# Nanobody mutations against 6-carboxy-5,6,7,8-tetrahydropterin synthase

The target is bacterial 6-carboxy-5,6,7,8-tetrahydropterin synthase: MFQAKVVDSFSAAHRLRGYQGDCERLHGHNYRVEVTVKSHTLDGTGIVMDFRDLKTLLKKTLDELDHRYLNDLPWFQEQNPSAEHIARAIFEHLSPSIPSPVTLKEVVVWENEACCVSYSHQEETA

The starting nanobody, numbered sequentially along its chain: QVQLVESGGGSVQAGGSLRLSCAASGRTSGILLMAWFRQAPGKERENVAVIMIKRGDTYYAESVKGRFTISRDNAKNTVYLQMNSLKPEDTAVYYCAALVRSGDDHYGGDFEQYWGQGTQVTVSS

Modelled complex:
Amino acid sequence: MFQAKVVDSFSAAHRLRGYQGDCERLHGHNYRVEVTVKSHTLDGTGIVMDFRDLKTLLKKTLDELDHRYLNDLPWFQEQNPSAEHIARAIFEHLSPSIPSPVTLKEVVVWENEACCVSYSHQEETA
Amino acid sequence: QVQLVESGGGSVQAGGSLRLSCAASGRTSGILLMAWFRQAPGKERENVAVIMIKRGDTYYAESVKGRFTISRDNAKNTVYLQMNSLKPEDTAVYYCAALVRSGDDHYGGDFEQYWGQGTQVTVSS
Repeated sequence: MFQAKVVDSFSAAHRLRGYQGDCERLHGHNYRVEVTVKSHTLDGTGIVMDFRDLKTLLKKTLDELDHRYLNDLPWFQEQNPSAEHIARAIFEHLSPSIPSPVTLKEVVVWENEACCVSYSHQEETA
Repeated sequence: QVQLVESGGGSVQAGGSLRLSCAASGRTSGILLMAWFRQAPGKERENVAVIMIKRGDTYYAESVKGRFTISRDNAKNTVYLQMNSLKPEDTAVYYCAALVRSGDDHYGGDFEQYWGQGTQVTVSS
């Protein structure tokens, strides 16, 4: 199994309730996003997928979030725009664009230098 | 650092209009959004309107939707709040806020919230 990873970023805001729920506050992050794709096979040039193509697909997906107020996007009408929900939403929007036989393995979203969340569809077994 | 200065507050009869201005100065290139908040006596400060600086997208509290409009003049680093069909319930101190990148343009960075001094709006019945 071969894997390839690309990285990009976006900045976005979301609302937070204040401590004890008495003040609304706005919060923003410069999110780092890591995307891993996988394949059992290589293409005719011996690669999983052209990195430039994968970066282009990722950028197109992230442009829908970039410099936006996430709470009001269609992506988050039914769910809070937490890092977990952001990772899942990116995965779900990007996955259909990944060309067969390559598949999307994982999306990782970093809120800061120390904290990240990942999302994948497949249950990993030992 | 960013400084925010509000103006345009005052007294008006119910049904009237006012336009607030907020001028941003200092390190304004890192501003992600600007917003208006308000605080009535004895109440919590609440968000009224937001404008995303790069894209121009706007968002409003339900209580002011259709009556208030936030807009910007990027050439002057100024945002406005046009308040129409004013009600006594709109009486409050109105604060301008900005969400500004703290530090370099690195991944995983946070934004800091900056506040103006506030401007009083009073709506008489």

All structures and binding outcomes here are computational predictions, not measurements.

## Step 1: R55S/G109M/D110N

Q: The binder's R55 (CDR2) hydrogen-bonds to the backbone of target D63 and D66 and packs against H67 and R68. In CDR3, G109 pairs backbones with target N30, and D110 hydrogen-bonds to target H29. What does R55S/G109M/D110N do?

A: Computed binding drops sharply, so the starting design remains the parent. All these hydrogen bonds vanish: S55 only grazes target H67, M109 rests against target N30, and N110 has no steady partner. Any of these losses could contribute.

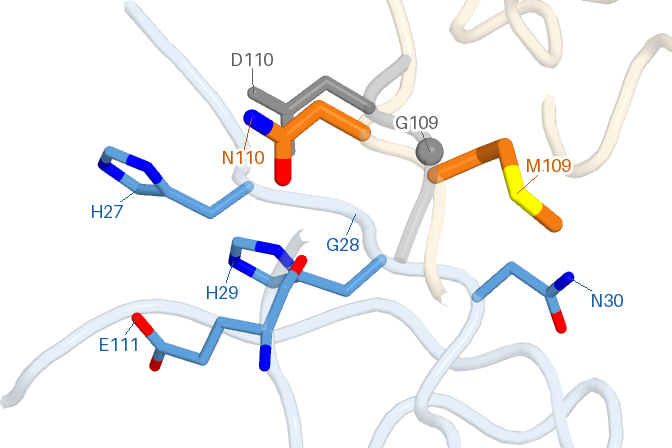
G109M/D110N near target H29 and N30, with old side chains gray, new ones orange and target residues blue. The close-ups each come from a single predicted structure, whose polar contacts are dashed; the text follows the consensus of the predictions, so the two can differ.

## Step 2: R55H/Y59K

Q: R55 lies near the like charge of target R68, while Y59 (CDR2) packs against target Y69 and D72. How does R55H/Y59K fare?

A: It ranks about level, and the parent stays. H55 keeps the packing and the bond to target D66. K59 forms a salt bridge with target D72 but approaches target R15, so attraction and repulsion may cancel.

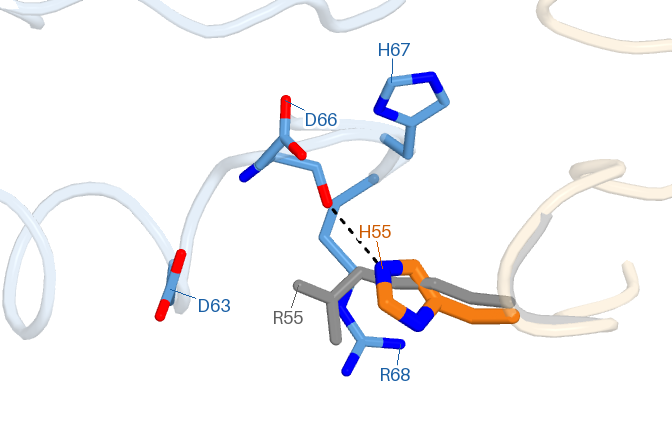
R55H beside target D63, D66, H67 and R68.

## Step 3: G108Y

Q: G108 (CDR3) pairs backbones with target N30. What follows from G108Y?

A: Computed binding barely moves, and the mutation is dropped. Y108 hydrogen-bonds to target R32 and packs against R32, W110, N112 and E113. There is evidently room here, though the added contacts bring no clear benefit.

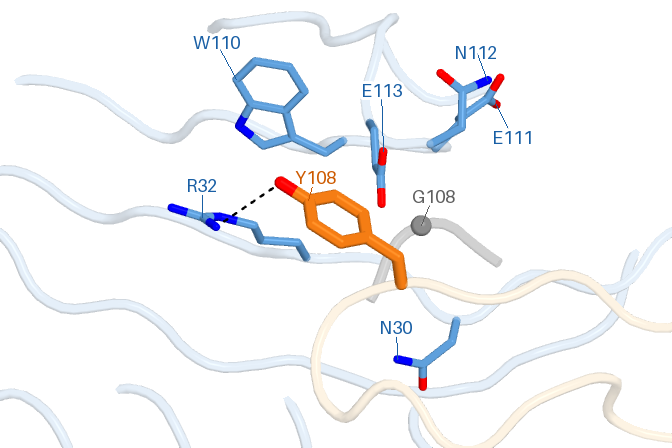
G108Y with target N30, R32 and W110 through E113.

## Step 4: G108P/Q113M

Q: G108 bonds to target N30, and Q113 (CDR3) only brushes target R25 and L26. What about G108P/Q113M?

A: A predicted gain makes this the new parent. P108 packs against target R32, W110, N112 and E113, M113 meets target L26, and G109 adds a backbone bond to target E111. Proline may stiffen the loop usefully, but neither mutation is tested alone.

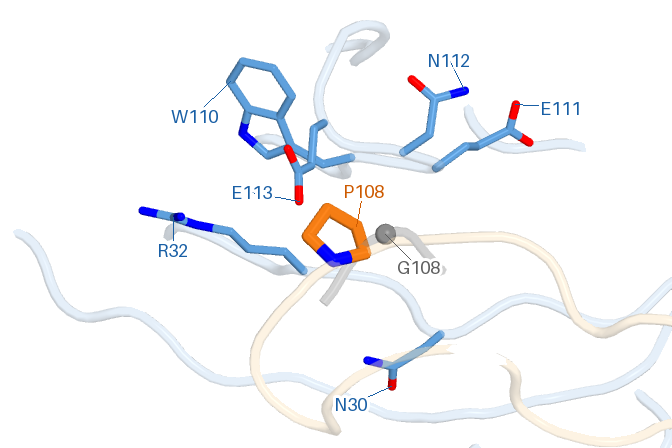
G108P with target R32, W110, N112 and E113.

## Step 5: L32N/F111Y

Q: L32 (CDR1) packs against target S11, A12, A13 and H67. F111 (CDR3) lies on target S11 and G28 through N30, pairing backbones with G28. How does L32N/F111Y rank?

A: It ranks far worse and is discarded. Y111 keeps most contacts and hydrogen-bonds to target S11, whereas N32 hardly reaches its neighbors. Lost leucine packing is the likelier cause.

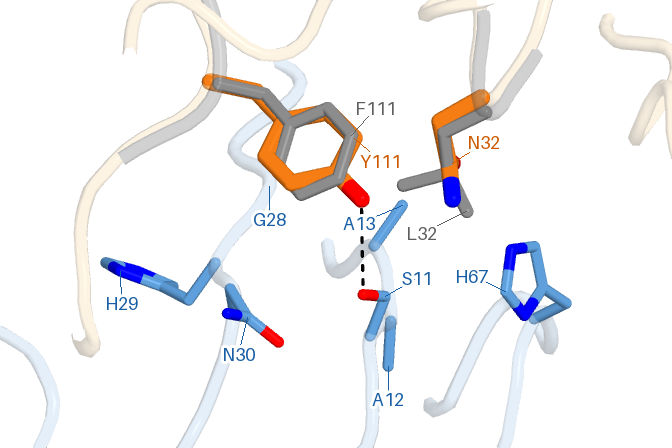
L32N/F111Y near target S11 through A13, G28 and H67.

## Step 6: L32S

Q: L32 covers target S11 through A13 and H67. What does L32S do alone?

A: Computed binding goes down, so leucine stays. S32 makes no lasting contact, suggesting that this patch needs a larger, nonpolar side chain.

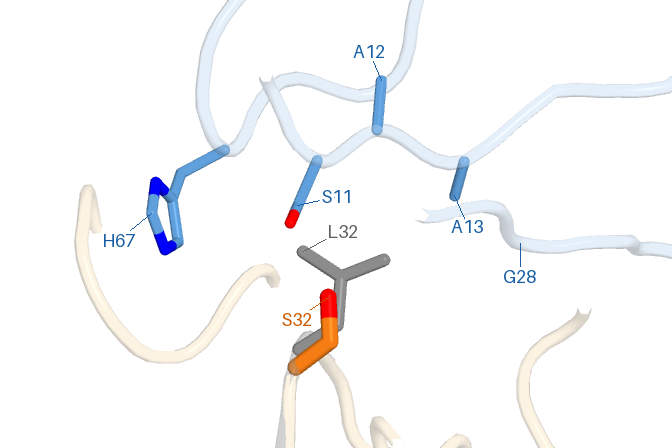
L32S facing target S11 through A13 and H67.

## Step 7: T58V/L99Q/G109S

Q: T58 (CDR2) has no steady contact, L99 (CDR3) packs against target H27 and L26, and G109 bonds to the backbone of target N30 and E111. What comes of T58V/L99Q/G109S?

A: The ranking hardly changes, and the parent stands. V58 grazes target D72, and S109 keeps only the N30 bond. Q99 hydrogen-bonds to the backbone of target L26 and G28, perhaps offsetting lost packing.

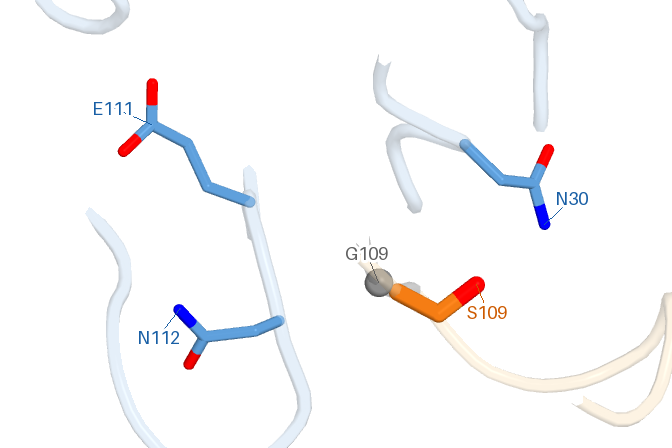
G109S beside target N30, E111 and N112.

## Step 8: L33W/R55Q/G109S

Q: L33 (CDR1) touches target L26, R55 bonds to target D63 and D66, and G109 to target N30 and E111. How does L33W/R55Q/G109S perform?

A: It underperforms badly in silico and is set aside. The model cannot place this binder reliably, so contacts offer no explanation. Tryptophan's bulk is one suspect.

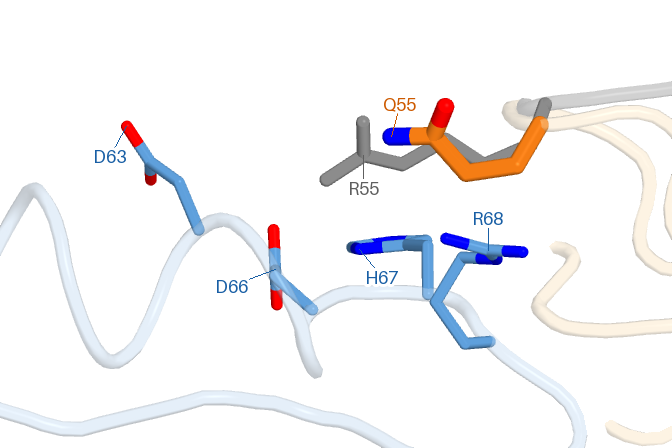
R55Q with target D63, D66, H67 and R68.

## Step 9: D110E

Q: The binder's D110 hydrogen-bonds to target H29. What does the longer side chain of D110E do?

A: Computed binding goes up, and E110 joins the parent. It packs against target H29 and hydrogen-bonds to target H27. The extra methylene probably improves its reach while preserving the charge.

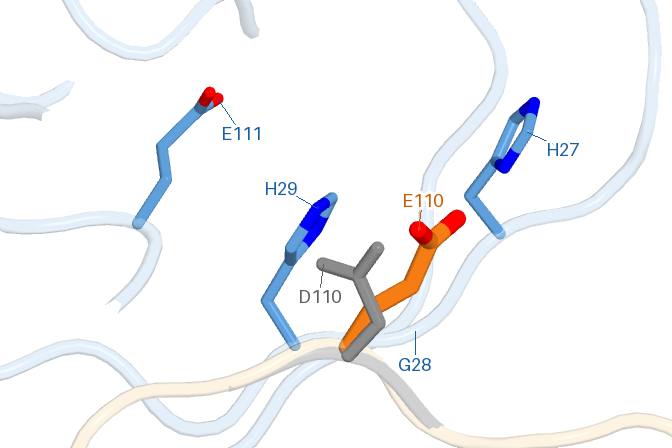
D110E near target H27 and H29.

## Step 10: Y59V/R101L/D105Y

Q: Y59 packs against target Y69 and D72. In CDR3, R101 touches target N30, and D105 bonds to it through its own backbone. Where does Y59V/R101L/D105Y land?

A: It outperforms the parent in silico and replaces it. V59 keeps only target Y69, L101 scarcely touches target N30, Y105 retains the backbone bond, and M113 leaves target L26. These contacts do not explain the predicted gain.

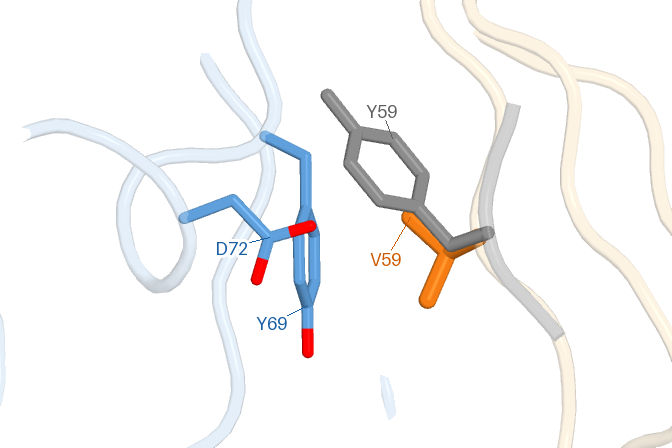
Y59V beside target Y69 and D72.

## Step 11: L32Q/Y105G

Q: L32 sits on target S11 through A13 and H67, and Y105's backbone bonds to target N30. What is the effect of L32Q/Y105G?

A: The result is a predicted loss, and neither mutation is kept. G105 preserves the bond, but Q32 trades its packing for a hydrogen bond to target H67, and K54 loses its salt bridge to target D66. A polar residue again seems a poor substitute for L32.

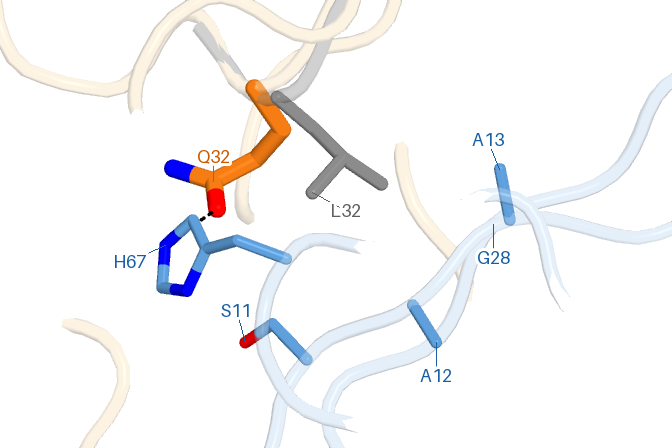
L32Q near target S11 through A13 and H67.

## Step 12: L99Y/Y107D

Q: L99 packs against target L26 and H27. Y107 (CDR3) touches target E113 and bonds through its backbone to target N30. How does L99Y/Y107D compare?

A: It roughly ties with the parent, which stays. Y99 keeps the packing and adds a hydrogen bond to target L26's backbone. D107 keeps the N30 bond but brings negative charge near target E113, possibly canceling any benefit.

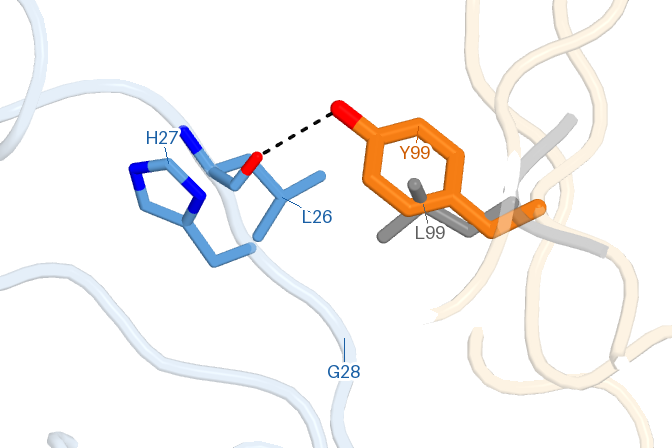
L99Y with target L26, H27 and G28.

## Step 13: K54S/G109T

Q: K54 (CDR2) forms a salt bridge with target D66 and touches H67, while G109 bonds to target N30 and E111. What happens with K54S/G109T?

A: Computed binding holds steady, and the parent is retained. S54 only skims target H67, and T109 keeps just the N30 bond. The salt bridge appears dispensable.

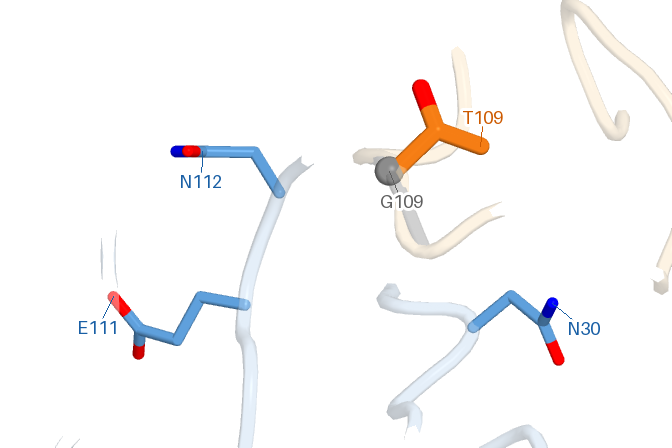
G109T beside target N30, E111 and N112.

## Step 14: L33Y

Q: L33 packs against target L26. How does an aromatic ring fare in L33Y?

A: The design ranks worse, so L33 remains. Y33 adds packing on target A13 and a hydrogen bond to target L26's backbone, but L99 loses target H27. The ring may crowd its neighbors.

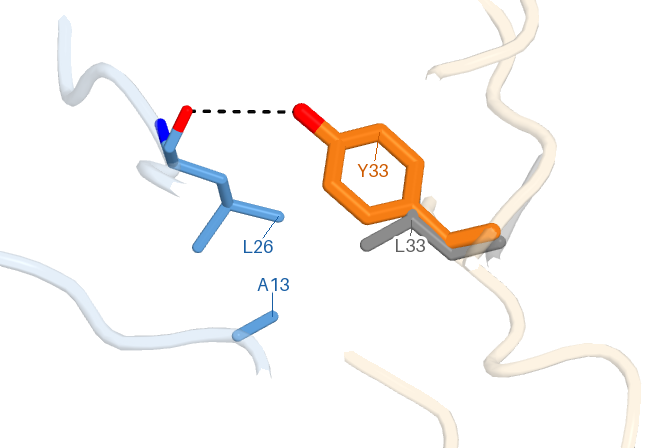
L33Y with target A13 and L26.

## Step 15: L32S/D57E/L99W

Q: L32 covers target S11 through A13 and H67, D57 (CDR2) forms a salt bridge with target R68, and L99 touches target L26 and H27. What does L32S/D57E/L99W yield?

A: A large predicted loss leaves the parent in place. S32 loses contact, W99 keeps only target L26, and E57 holds the bridge but nears acidic target D72. L32S is already unfavorable alone, and the others may add to the cost.

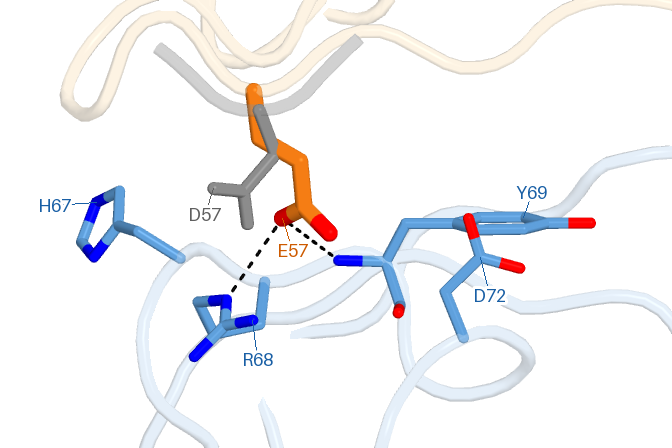
D57E among target H67, R68, Y69 and D72.

## Step 16: L33F/Y107D/G109R

Q: L33 touches target L26, Y107 touches target E113, and the backbones of Y107 and G109 bond to target N30. How does L33F/Y107D/G109R rank?

A: It underperforms in silico and is dropped. F33 adds target A13, but D107 faces the like charge of target E113, and residues 105, 107 and 109 lose their bonds to target N30. Arginine's bulk may dislodge CDR3, though the ring at 33 is also suspect.

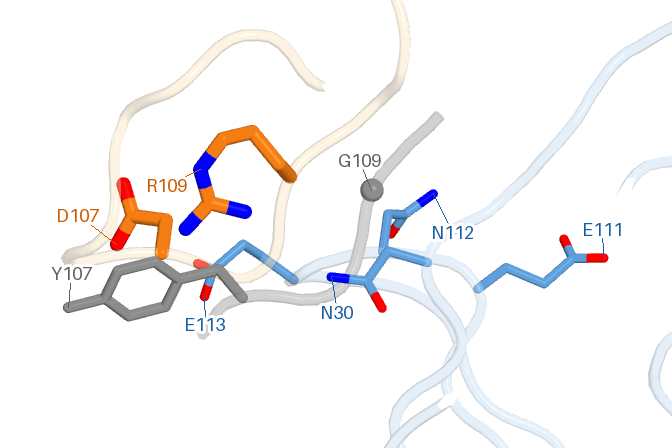
Y107D/G109R near target N30 and E111 through E113.

## Step 17: K54N/L99Q/G109L

Q: K54 pairs with target D66, L99 packs against target L26 and H27, and G109 bonds to target N30 and E111. What follows from K54N/L99Q/G109L?

A: Computed binding falls steeply, and the parent stays. N54 hydrogen-bonds to target H67, and Q99 to target G28's backbone. L109 turns to target N112 and E113, and the loop's backbone bonds to N30 disappear. Since L99Q and losing K54 are tolerated in earlier steps, G109L is the main suspect.

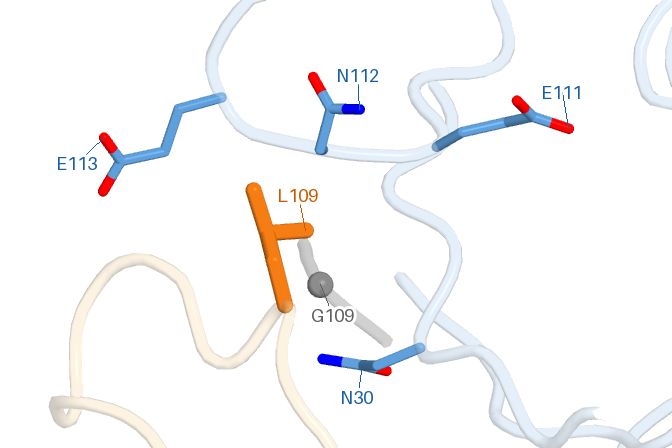
G109L with target N30 and E111 through E113.

## Step 18: R55I

Q: R55 bonds to the backbone of target D63 and D66 and packs against H67 and R68. What does R55I do?

A: It ranks about the same, so R55 stays. I55 keeps the packing without the hydrogen bonds. Either those bonds matter little, or removing the repulsion with target R68 compensates.

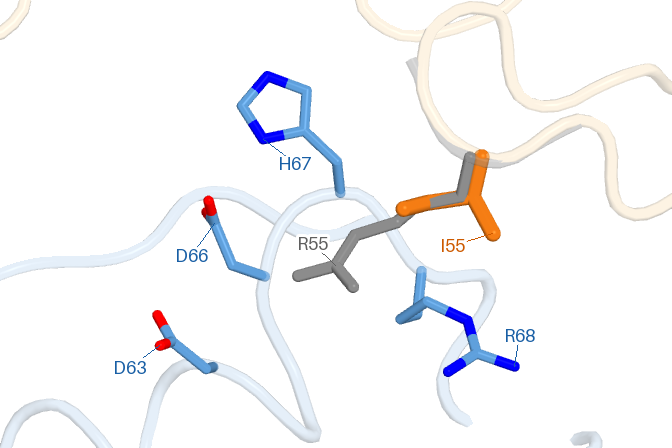
R55I beside target D63, D66, H67 and R68.

## The resulting design

The best design comes from step 10 and carries Y59V/R101L/D105Y/G108P/D110E/Q113M. It ranks far better than the start, with a confidently predicted interface.

Its sequence is: QVQLVESGGGSVQAGGSLRLSCAASGRTSGILLMAWFRQAPGKERENVAVIMIKRGDTVYAESVKGRFTISRDNAKNTVYLQMNSLKPEDTAVYYCAALVLSGDYHYPGEFEMYWGQGTQVTVSS

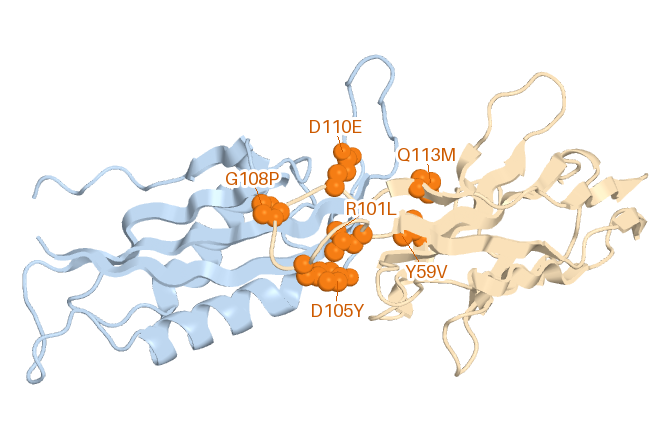
The final complex, with the target pale blue, the binder pale orange and the mutated side chains as orange spheres.

## What this target wants

In CDR1, the predictions favor leucine at 32, against target S11 through A13 and H67, and at 33, against target L26. Every design with a polar residue at 32 or an aromatic one at 33 ranks worse.

In CDR3, they favor backbone hydrogen bonds to target N30 and a small residue at 109: glycine, with serine or threonine tolerated. Designs with methionine, arginine or leucine there lose that pairing and rank worse, although each carries other mutations. Glutamate is preferred to aspartate at 110, near target H27 and H29. F111 lies along target G28 through N30, and P108, which arrives alongside M113, covers target R32 and W110.

CDR2 packs against target H67 through Y69, with D57 pairing with target R68. Position 55 accepts arginine, histidine or isoleucine, all of which keep that packing, while 54 and 59 are permissive. Overall, the predictions favor preserving the CDR1 leucines and the CDR3 backbone pairing over adding bulk for extra contacts.